A phenylalanine on a helix, with a glutamate and a lysine about a turn away on either side, is the landmark of this site on a DUF721 domain-containing protein from a Flavobacteriales bacterium. The binder is an antibody Fv. Every complex here is a computed model, and every binding outcome is a prediction drawn from it.

Target sequence: MGDALKELMETYQLGVKMNEVRLYEAWDKVLGPTIANHTVSKQLIDGRLIIRLDSAALRNELAFAKSKLIKSLNDELGIVLVKEIMFA

Starting design: VH: QVQLQQSGPRLVRPSQTLSLTCAISGDSVSSSSSLWSWIRQSPSRGLEWLGRTYYSSRWNNEYAVSVKSRITVNPDTSRNQFTLQLNSVTPEDTALYYCARSSRTDKGIPFAYWGQGTLVTVSS VL: QSALTQPASVSGSPGQSITISCTGTSSDVSNLFDLTWYQQHPDKAPKVLLYYVDERYSGVSSRFSGSKSGNTASLTISGLQAEDQADYHCSSFEVDEGYVFGGGTKLTVL

The two are predicted to dock like this:
Amino acid sequence: MGDALKELMETYQLGVKMNEVRLYEAWDKVLGPTIANHTVSKQLIDGRLIIRLDSAALRNELAFAKSKLIKSLNDELGIVLVKEIMFA
Amino acid sequence: QVQLQQSGPRLVRPSQTLSLTCAISGDSVSSSSSLWSWIRQSPSRGLEWLGRTYYSSRWNNEYAVSVKSRITVNPDTSRNQFTLQLNSVTPEDTALYYCARSSRTDKGIPFAYWGQGTLVTVSS
Amino acid sequence: QSALTQPASVSGSPGQSITISCTGTSSDVSNLFDLTWYQQHPDKAPKVLLYYVDERYSGVSSRFSGSKSGNTASLTISGLQAEDQADYHCSSFEVDEGYVFGGGTKLTVL
Repeated sequence: MGDALKELMETYQLGVKMNEVRLYEAWDKVLGPTIANHTVSKQLIDGRLIIRLDSAALRNELAFAKSKLIKSLNDELGIVLVKEIMFA
Repeated sequence: QVQLQQSGPRLVRPSQTLSLTCAISGDSVSSSSSLWSWIRQSPSRGLEWLGRTYYSSRWNNEYAVSVKSRITVNPDTSRNQFTLQLNSVTPEDTALYYCARSSRTDKGIPFAYWGQGTLVTVSS
Repeated sequence: QSALTQPASVSGSPGQSITISCTGTSSDVSNLFDLTWYQQHPDKAPKVLLYYVDERYSGVSSRFSGSKSGNTASLTISGLQAEDQADYHCSSFEVDEGYVFGGGTKLTVL
């Protein structure tokens, strides 16, 4: 009983981690290498994608595009994983 | 509706400072939903974005690398306007100058509103 | 050194469709995610047509459409009309340079 529950939990945890990896790759693919190089960190928490950029000008530009970014990222993933974006 | 009205001298001597003003009606220069830019147009360089000012928790400025050492864009909340100052001009700064508004409330549309344009000639 | 390249001119006849291209020429272009198109008639300021590649600005005719493939964005004007004769500019934000514009394309309606 304990081994079956452990395998089920590990399968869920691997799936969650894989989706996070795919999302972080989708960010780089959708926005391209220059914006990827200016992205300091990416973190997904409960559908909220937290992005830290090293350029205030870029942060301001992308803040205008949140709805379009959410759509583009989820379309790249083929699932609805991102529900909102926060620029820290 | 938002309107942008430009003013300023049309002739500036080399090495002097080019100063232009953009008066705003239908919006506030301090609106957190708006970004206020200067863009110029010349036959040799086409359209060039020069810089912007905007209010987000504080006043912020961002300038094009090509002019960053010579440019200042300032808001004037009391007159509801913003200004361009470009120092140490040369004949290569001769252009048609526009002010423009980008809006966050229109899904972040860049330069949805433009002033009428001011042709500035830099000549001795 | 230009980050965005447009043809200098294109022409078409009334009723035809035409396409104006805008190609990124450096790796600093953001895959044209934010590619914006402006129309400029003589002696007038530019006005926005499309933003984020294919989103039409309010009041812009559905005859104007946008697309991209790789590092080339395209503005397509269907059912060409005389009043479409104008200059067309593309723009994109580049992190190190700010906004950049293409050289512009003069459309002549024959």

Numbering runs sequentially along each chain. Binder residues carry VH or VL, and unlabelled residues are the target's.

At the start, VH Leu35 and VH Arg104 lie against that phenylalanine, Phe64. Glu61 pairs with VH Arg52 and VL Tyr99, and Lys68 with VL Asp54 and VL Glu55. VL Phe33, VL Phe93 and VL Val95 cover largely nonpolar surface nearby.

## Trial 1

Q: What does VH G108D + VL Y52A do?

A: It ranks worse than the starting design, which remains the incumbent. VL Tyr52 rests against Ala65 and Lys68, while VH Gly108 grazes Phe64. The variant cannot be placed reliably, so the cost could lie in removing the ring or in putting a charge beside Phe64.

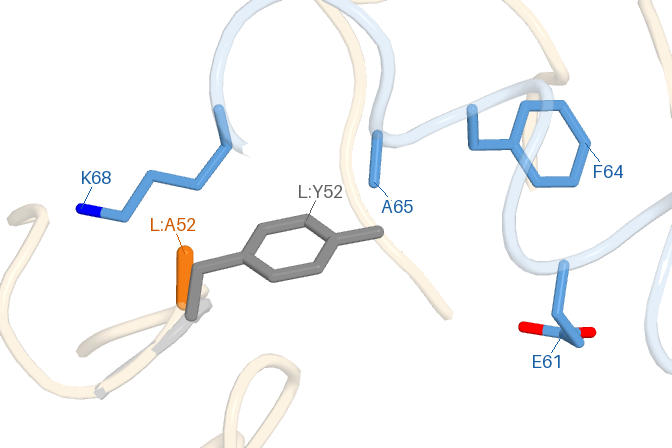
VL Y52A, overlaid on the earlier pose near Phe64, Ala65 and Lys68, with the old side chain gray, the new one orange and target residues blue. The close-ups each come from a single predicted structure, whose polar contacts are dashed; the description keeps to bonds found in a majority of the models.

## Trial 2

Q: How does VL S27M + D28Y + D54E fare?

A: Predicted affinity is about the same. VL Glu54 keeps the salt bridge to Lys68, suggesting that either length of acid can reach it. VL Met27 loses a backbone hydrogen bond to Thr34, and VL Tyr28 only skims that residue, as the aspartate does.

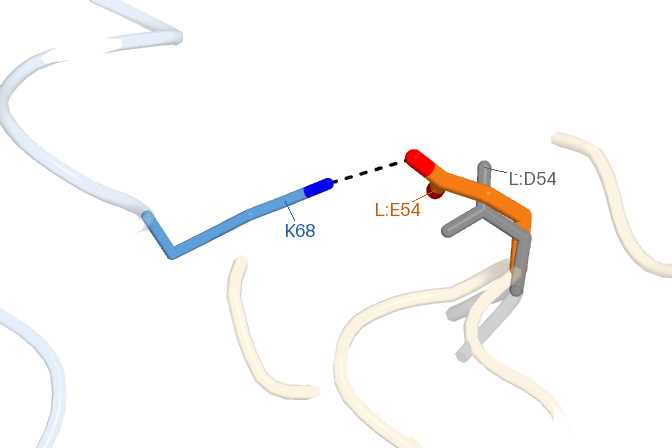
VL D54E beside the target's Lys68.

## Trial 3

Q: What about VL D54F + V95I?

A: This is a large predicted loss, with no dependable model of the complex. In the incumbent, VL Asp54 pairs with Lys68, and VL Val95 nestles among Thr34, His38 and Leu58. Isoleucine adds just one carbon, whereas phenylalanine cannot form a salt bridge and is the likelier culprit.

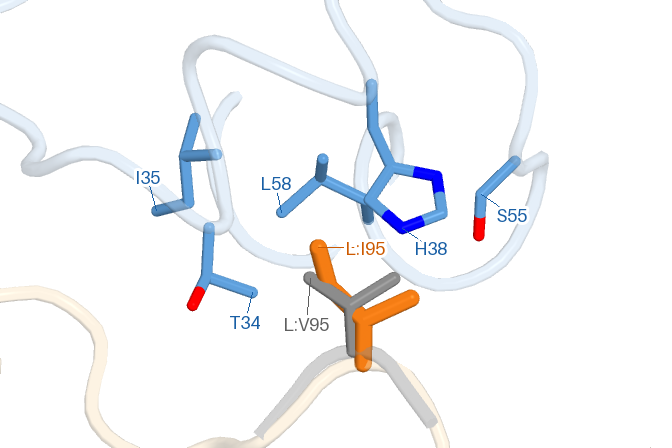
VL V95I with Thr34, Ile35, His38 and Leu58.

## Trial 4

Q: Where does VH Y54S + VH G108Y + VL V95S rank?

A: It ranks far worse, and its position on the target is uncertain. The serines shrink side chains that touch Asn60 and the patch around Leu58, while tyrosine adds bulk where glycine brushes Phe64. Lost packing and crowding are both plausible.

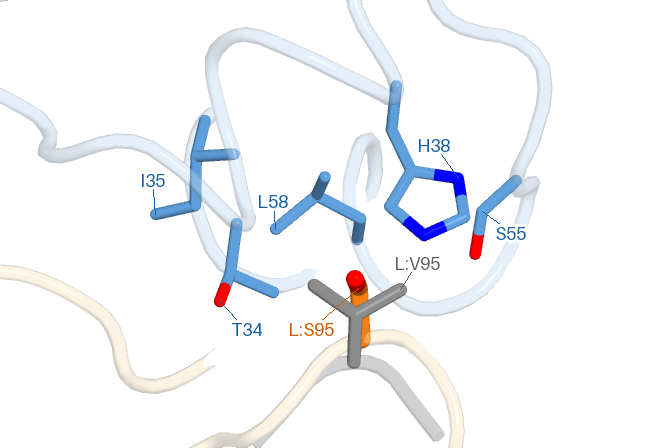
VL V95S near Thr34, His38 and Leu58.

## Trial 5

Q: What follows from VH Y54Q + VL E55W?

A: The ranking hardly moves. VL Trp55 lies against Lys68 in place of a salt bridge, perhaps compensating through the lysine's hydrocarbon stem. VH Gln54 scarcely reaches Asn60, which the tyrosine leans on, and VL Val95 loses touch with Thr34.

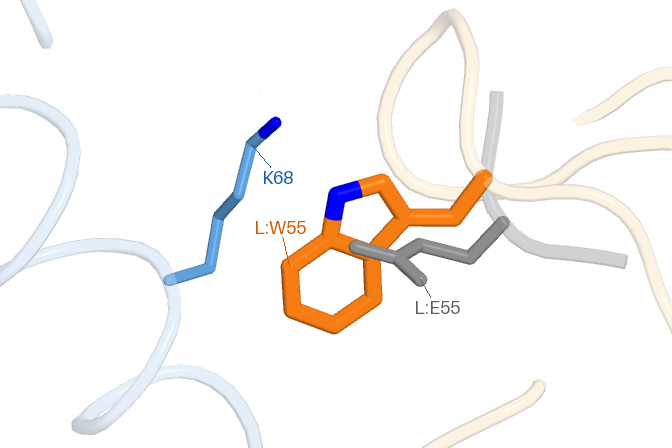
VL E55W next to Lys68.

## Trial 6

Q: How does VH Y54S + VL F93L compare?

A: Predicted affinity is far lower. VL Phe93, in CDR-L3, spans Ala57, Leu58 and Glu61, and VH Tyr54 meets Asn60. Smaller side chains may leave these surfaces poorly covered, though no trustworthy pose emerges to show it.

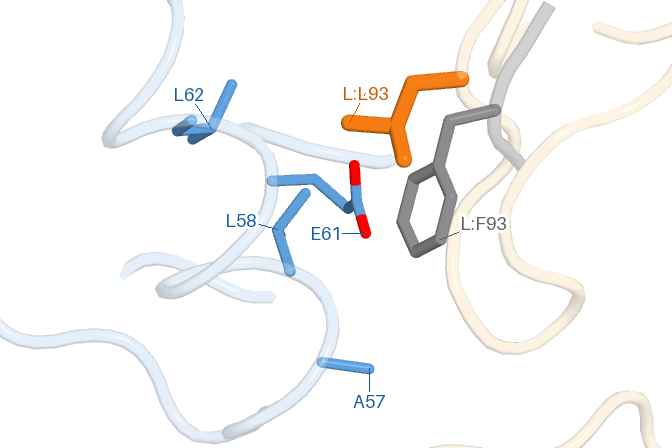
VL F93L with Ala57, Leu58, Glu61 and Leu62.

## Trial 7

Q: What happens with VH W36L + S103T + R104E?

A: It ranks about level with the incumbent. VH Glu104 gives up the arginine's hydrogen bond to Asn60 and its contact with Phe64, and neither of the other new residues steadily touches the target. VH Tyr54 gains a hydrogen bond to Asn60, which may offset the loss.

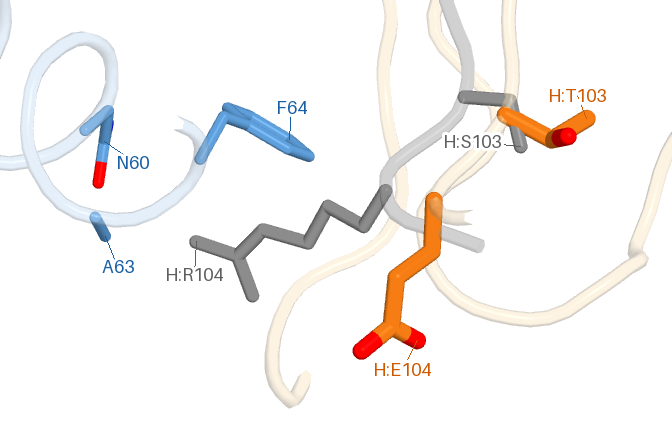
VH R104E + S103T near Asn60, Ala63 and Phe64.

## Trial 8

Q: And VH R104F + VH G108A + VL F93L?

A: The predicted loss is large, and the binding geometry is unresolved. Both VH positions border Phe64, while VL Phe93 covers Ala57, Leu58 and Glu61. Two variants carrying VL F93L have now fallen steeply, which casts suspicion on it without isolating it.

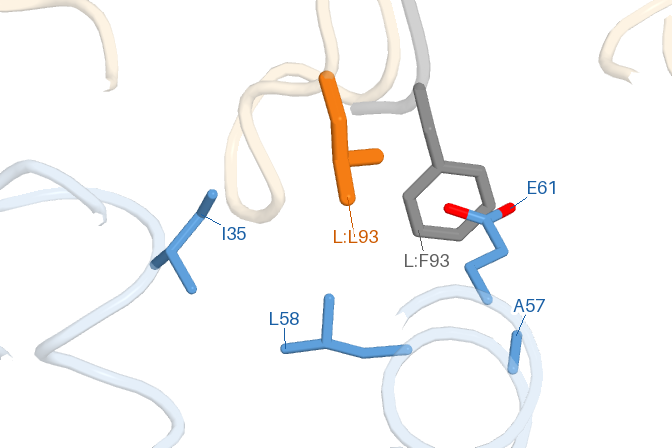
VL F93L among Ile35, Ala57, Leu58 and Glu61.

## Trial 9

Q: What does VH L35V + VL V95I bring?

A: Predicted affinity is essentially unchanged. VH Val35 still meets Phe64, and VL Ile95 keeps the valine's partners while also reaching the target's Ile35. This tolerance points further toward VL D54F as the problem in trial 3.

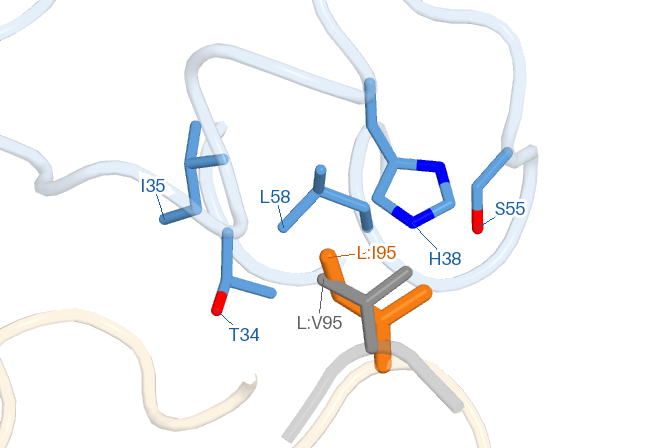
VL V95I beside Thr34, Ile35, His38 and Leu58.

## Trial 10

Q: How does VL N31Q + V95Y turn out?

A: It ranks far worse and cannot be modelled with confidence. Tyrosine may be too big for the niche by His38 and Leu58 that accepts valine or isoleucine. Lengthening VL Asn31 could also break its hydrogen bond to the Lys29 backbone.

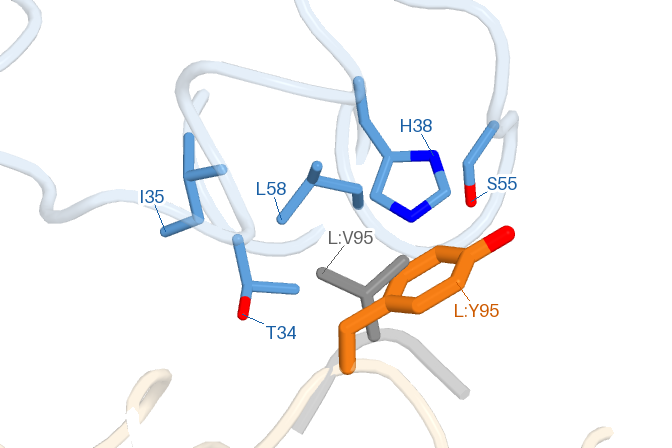
VL V95Y with Thr34, His38 and Leu58.

## Trial 11

Q: What is the effect of VL D34L + E55K?

A: There is no clear predicted gain or loss. VL Leu34 reaches Leu62, whereas the aspartate has no stable partner, but VL Lys55 forfeits the salt bridge to Lys68. The effects may cancel, or both may be small.

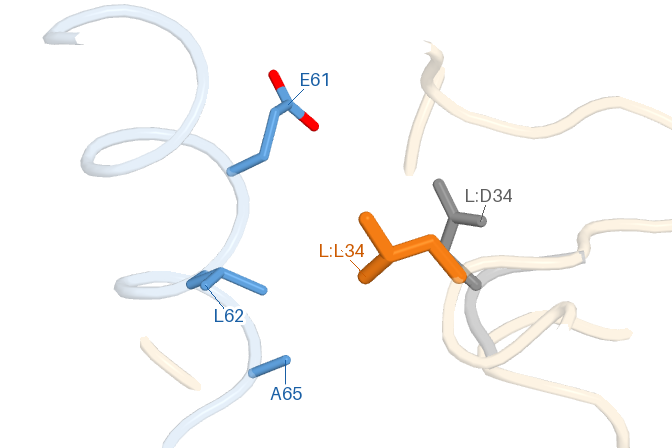
VL D34L near Glu61, Leu62 and Ala65.

## Trial 12

Q: Where does VH L35I + VL S30G land?

A: It ranks better and becomes the incumbent. VH Ile35 sits against Phe64 as leucine does, while VL Gly30 trades the serine's contact with the target's Ile35 for a faint one with Leu31. These contacts do not explain the predicted gain.

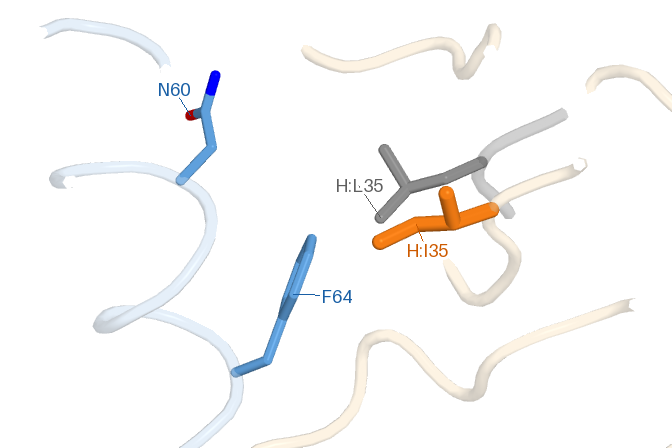
VH L35I beside Asn60 and Phe64.

## Trial 13

Q: What comes of VH D106I + G108P?

A: Predicted affinity is much lower, with no reliable pose. In the new incumbent, VH Asp106 hydrogen-bonds to Ser67, and VH Gly108 bonds backbone to backbone with Phe64. Isoleucine has no polar side chain, and proline lacks an amide hydrogen and restricts the backbone, so either could unsettle CDR-H3.

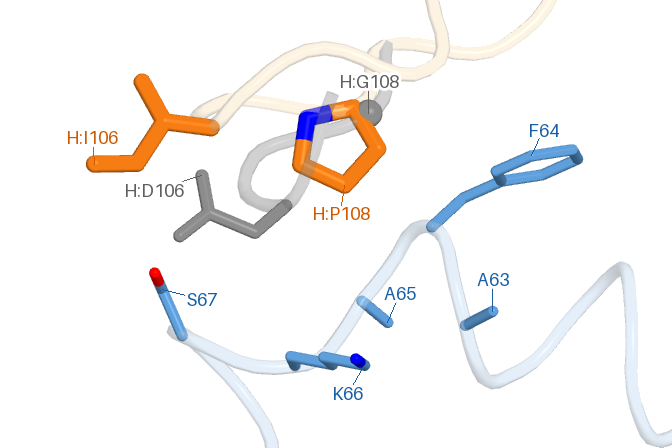
VH D106I + G108P, overlaid on the earlier pose, with Phe64, Lys66 and Ser67.

## Trial 14

Q: How does VH Y54S + VL V53F do?

A: It ranks worse. VH Ser54 loses the tyrosine's packing and hydrogen bond with Asn60, and the VH Gly108 backbone bond to Phe64 disappears. VL position 53 has no lasting contact either way, so the serine is the more direct suspect, although glutamine there is tolerated in trial 5.

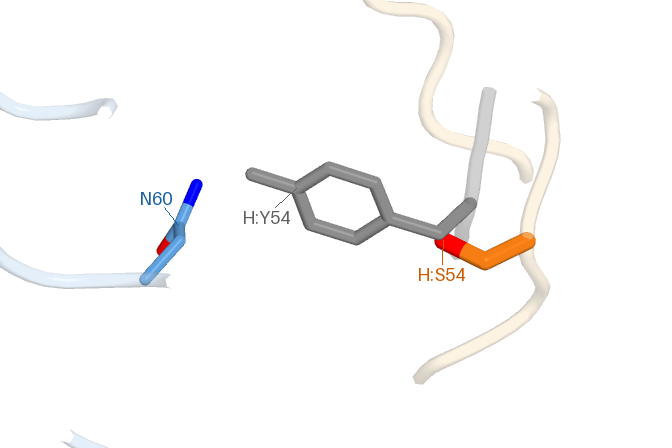
VH Y54S next to Asn60.

## Trial 15

Q: What about VH R52S + VL D96Y?

A: A large predicted loss follows, and the variant's placement is doubtful. Serine cannot reproduce the salt bridge from VH Arg52 to Glu61, a likely cause. VL Asp96 only brushes His38, but a bulky tyrosine there might contribute too.

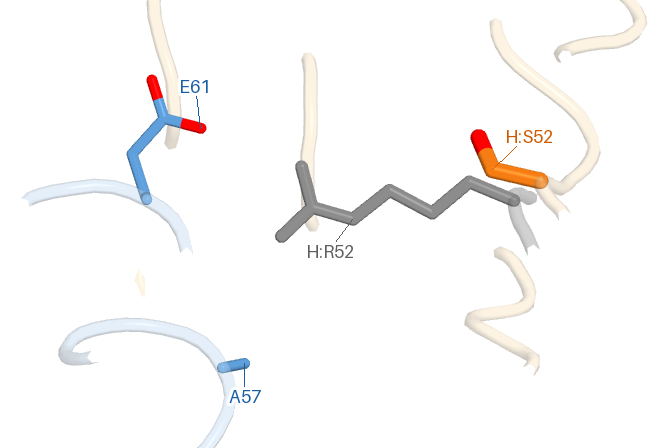
VH R52S with Ala57 and Glu61.

## Trial 16

Q: How does VH I109N + VL D34F compare?

A: Predicted affinity is higher, and both replacements join the incumbent. Neither old residue steadily touches the target. VL Phe34 now lies against Glu61 and Leu62, plausibly filling unused space, while VH Asn109 grazes Glu61 and Phe64. Elsewhere, VL Asp28 gains a hydrogen bond to Thr34, and VH Gly108 loses its bond to Phe64. Credit belongs to the pair.

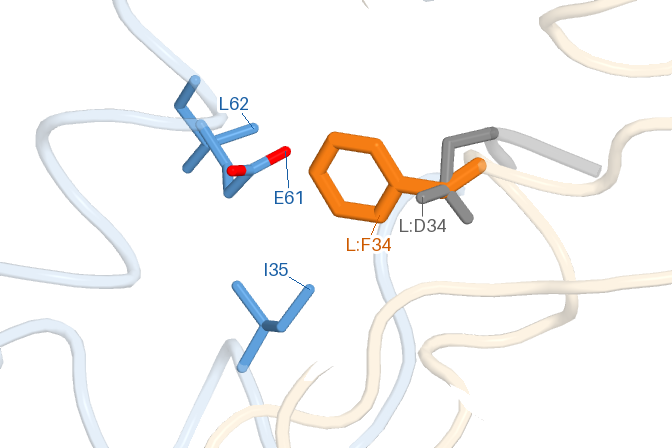
VL D34F near Ile35, Glu61 and Leu62.

## Trial 17

Q: What happens with VH D106V + VL G30W?

A: The result is a predicted loss. VH position 106 touches the target only lightly before and after. VL Trp30 loses the glycine's glancing contacts around Leu31 and Gly32, and VL Ser27 and VL Asp28 lose their backbone hydrogen bonds to Thr34. The large ring may displace CDR-L1.

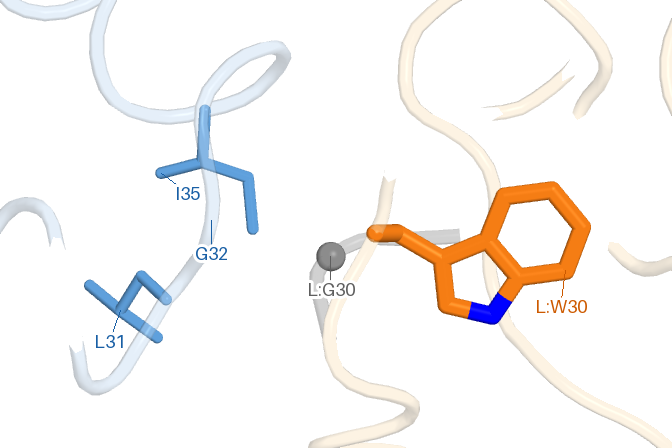
VL G30W with Leu31, Gly32 and Ile35.

## Trial 18

Q: Where does VH R104L + VL E94L + VL D96E rank?

A: It ranks better, and all three replacements are kept. VL Glu96 hydrogen-bonds to His38, which the shorter aspartate hardly reaches. VH Leu104 preserves contact with Phe64, and VL position 94 still has no steady partner. VH Glu62 gains a bond to Asn60, and VH Asp106 engages Lys66 and Ser67, while VL Asp28 and VL Val95 lose contacts with Thr34. The added reach may help, but no replacement is isolated.

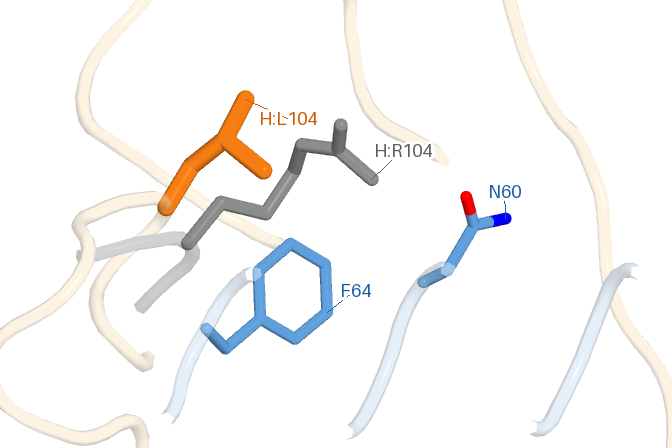
VH R104L beside Asn60 and Phe64.

## The resulting design

The best design comes from trial 18 and carries VH L35I + R104L + I109N and VL S30G + D34F + E94L + D96E. It ranks far better than the start, and its interface is predicted with confidence.

Final design: VH: QVQLQQSGPRLVRPSQTLSLTCAISGDSVSSSSSIWSWIRQSPSRGLEWLGRTYYSSRWNNEYAVSVKSRITVNPDTSRNQFTLQLNSVTPEDTALYYCARSSLTDKGNPFAYWGQGTLVTVSS VL: QSALTQPASVSGSPGQSITISCTGTSSDVGNLFFLTWYQQHPDKAPKVLLYYVDERYSGVSSRFSGSKSGNTASLTISGLQAEDQADYHCSSFLVEEGYVFGGGTKLTVL

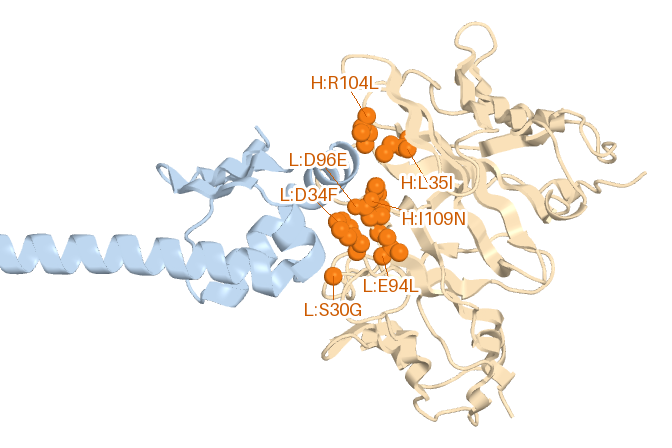
The whole final complex, with the target pale blue, the binder pale orange and side chains that differ from the start as orange spheres.

## What this target wants

The predictions favor polar partners for Glu61: a salt bridge from VH Arg52 and, in the final model, hydrogen bonds from VL Tyr99 and VH Asn109. Lys68 suits an acid at VL 54, while VL 55 is more forgiving. Glutamate at VL 96 reaches His38.

Around these, the models favor aromatic rings at VL 33, 34, 52 and 93, and valine or isoleucine at VL 95. Phe64 is met by aliphatic side chains at VH 35 and the more tolerant VH 104, and by the CDR-H3 backbone around VH Gly108. Tyrosine at VH 54 serves Asn60.

The predictions discourage serine at VH 52 or 54, replacing VH Gly108, shrinking VL Tyr52 or VL Phe93, removing the acid at VL 54, serine or tyrosine at VL 95, and bulk at VL 30. Each warning is an inference from replacements made in combination.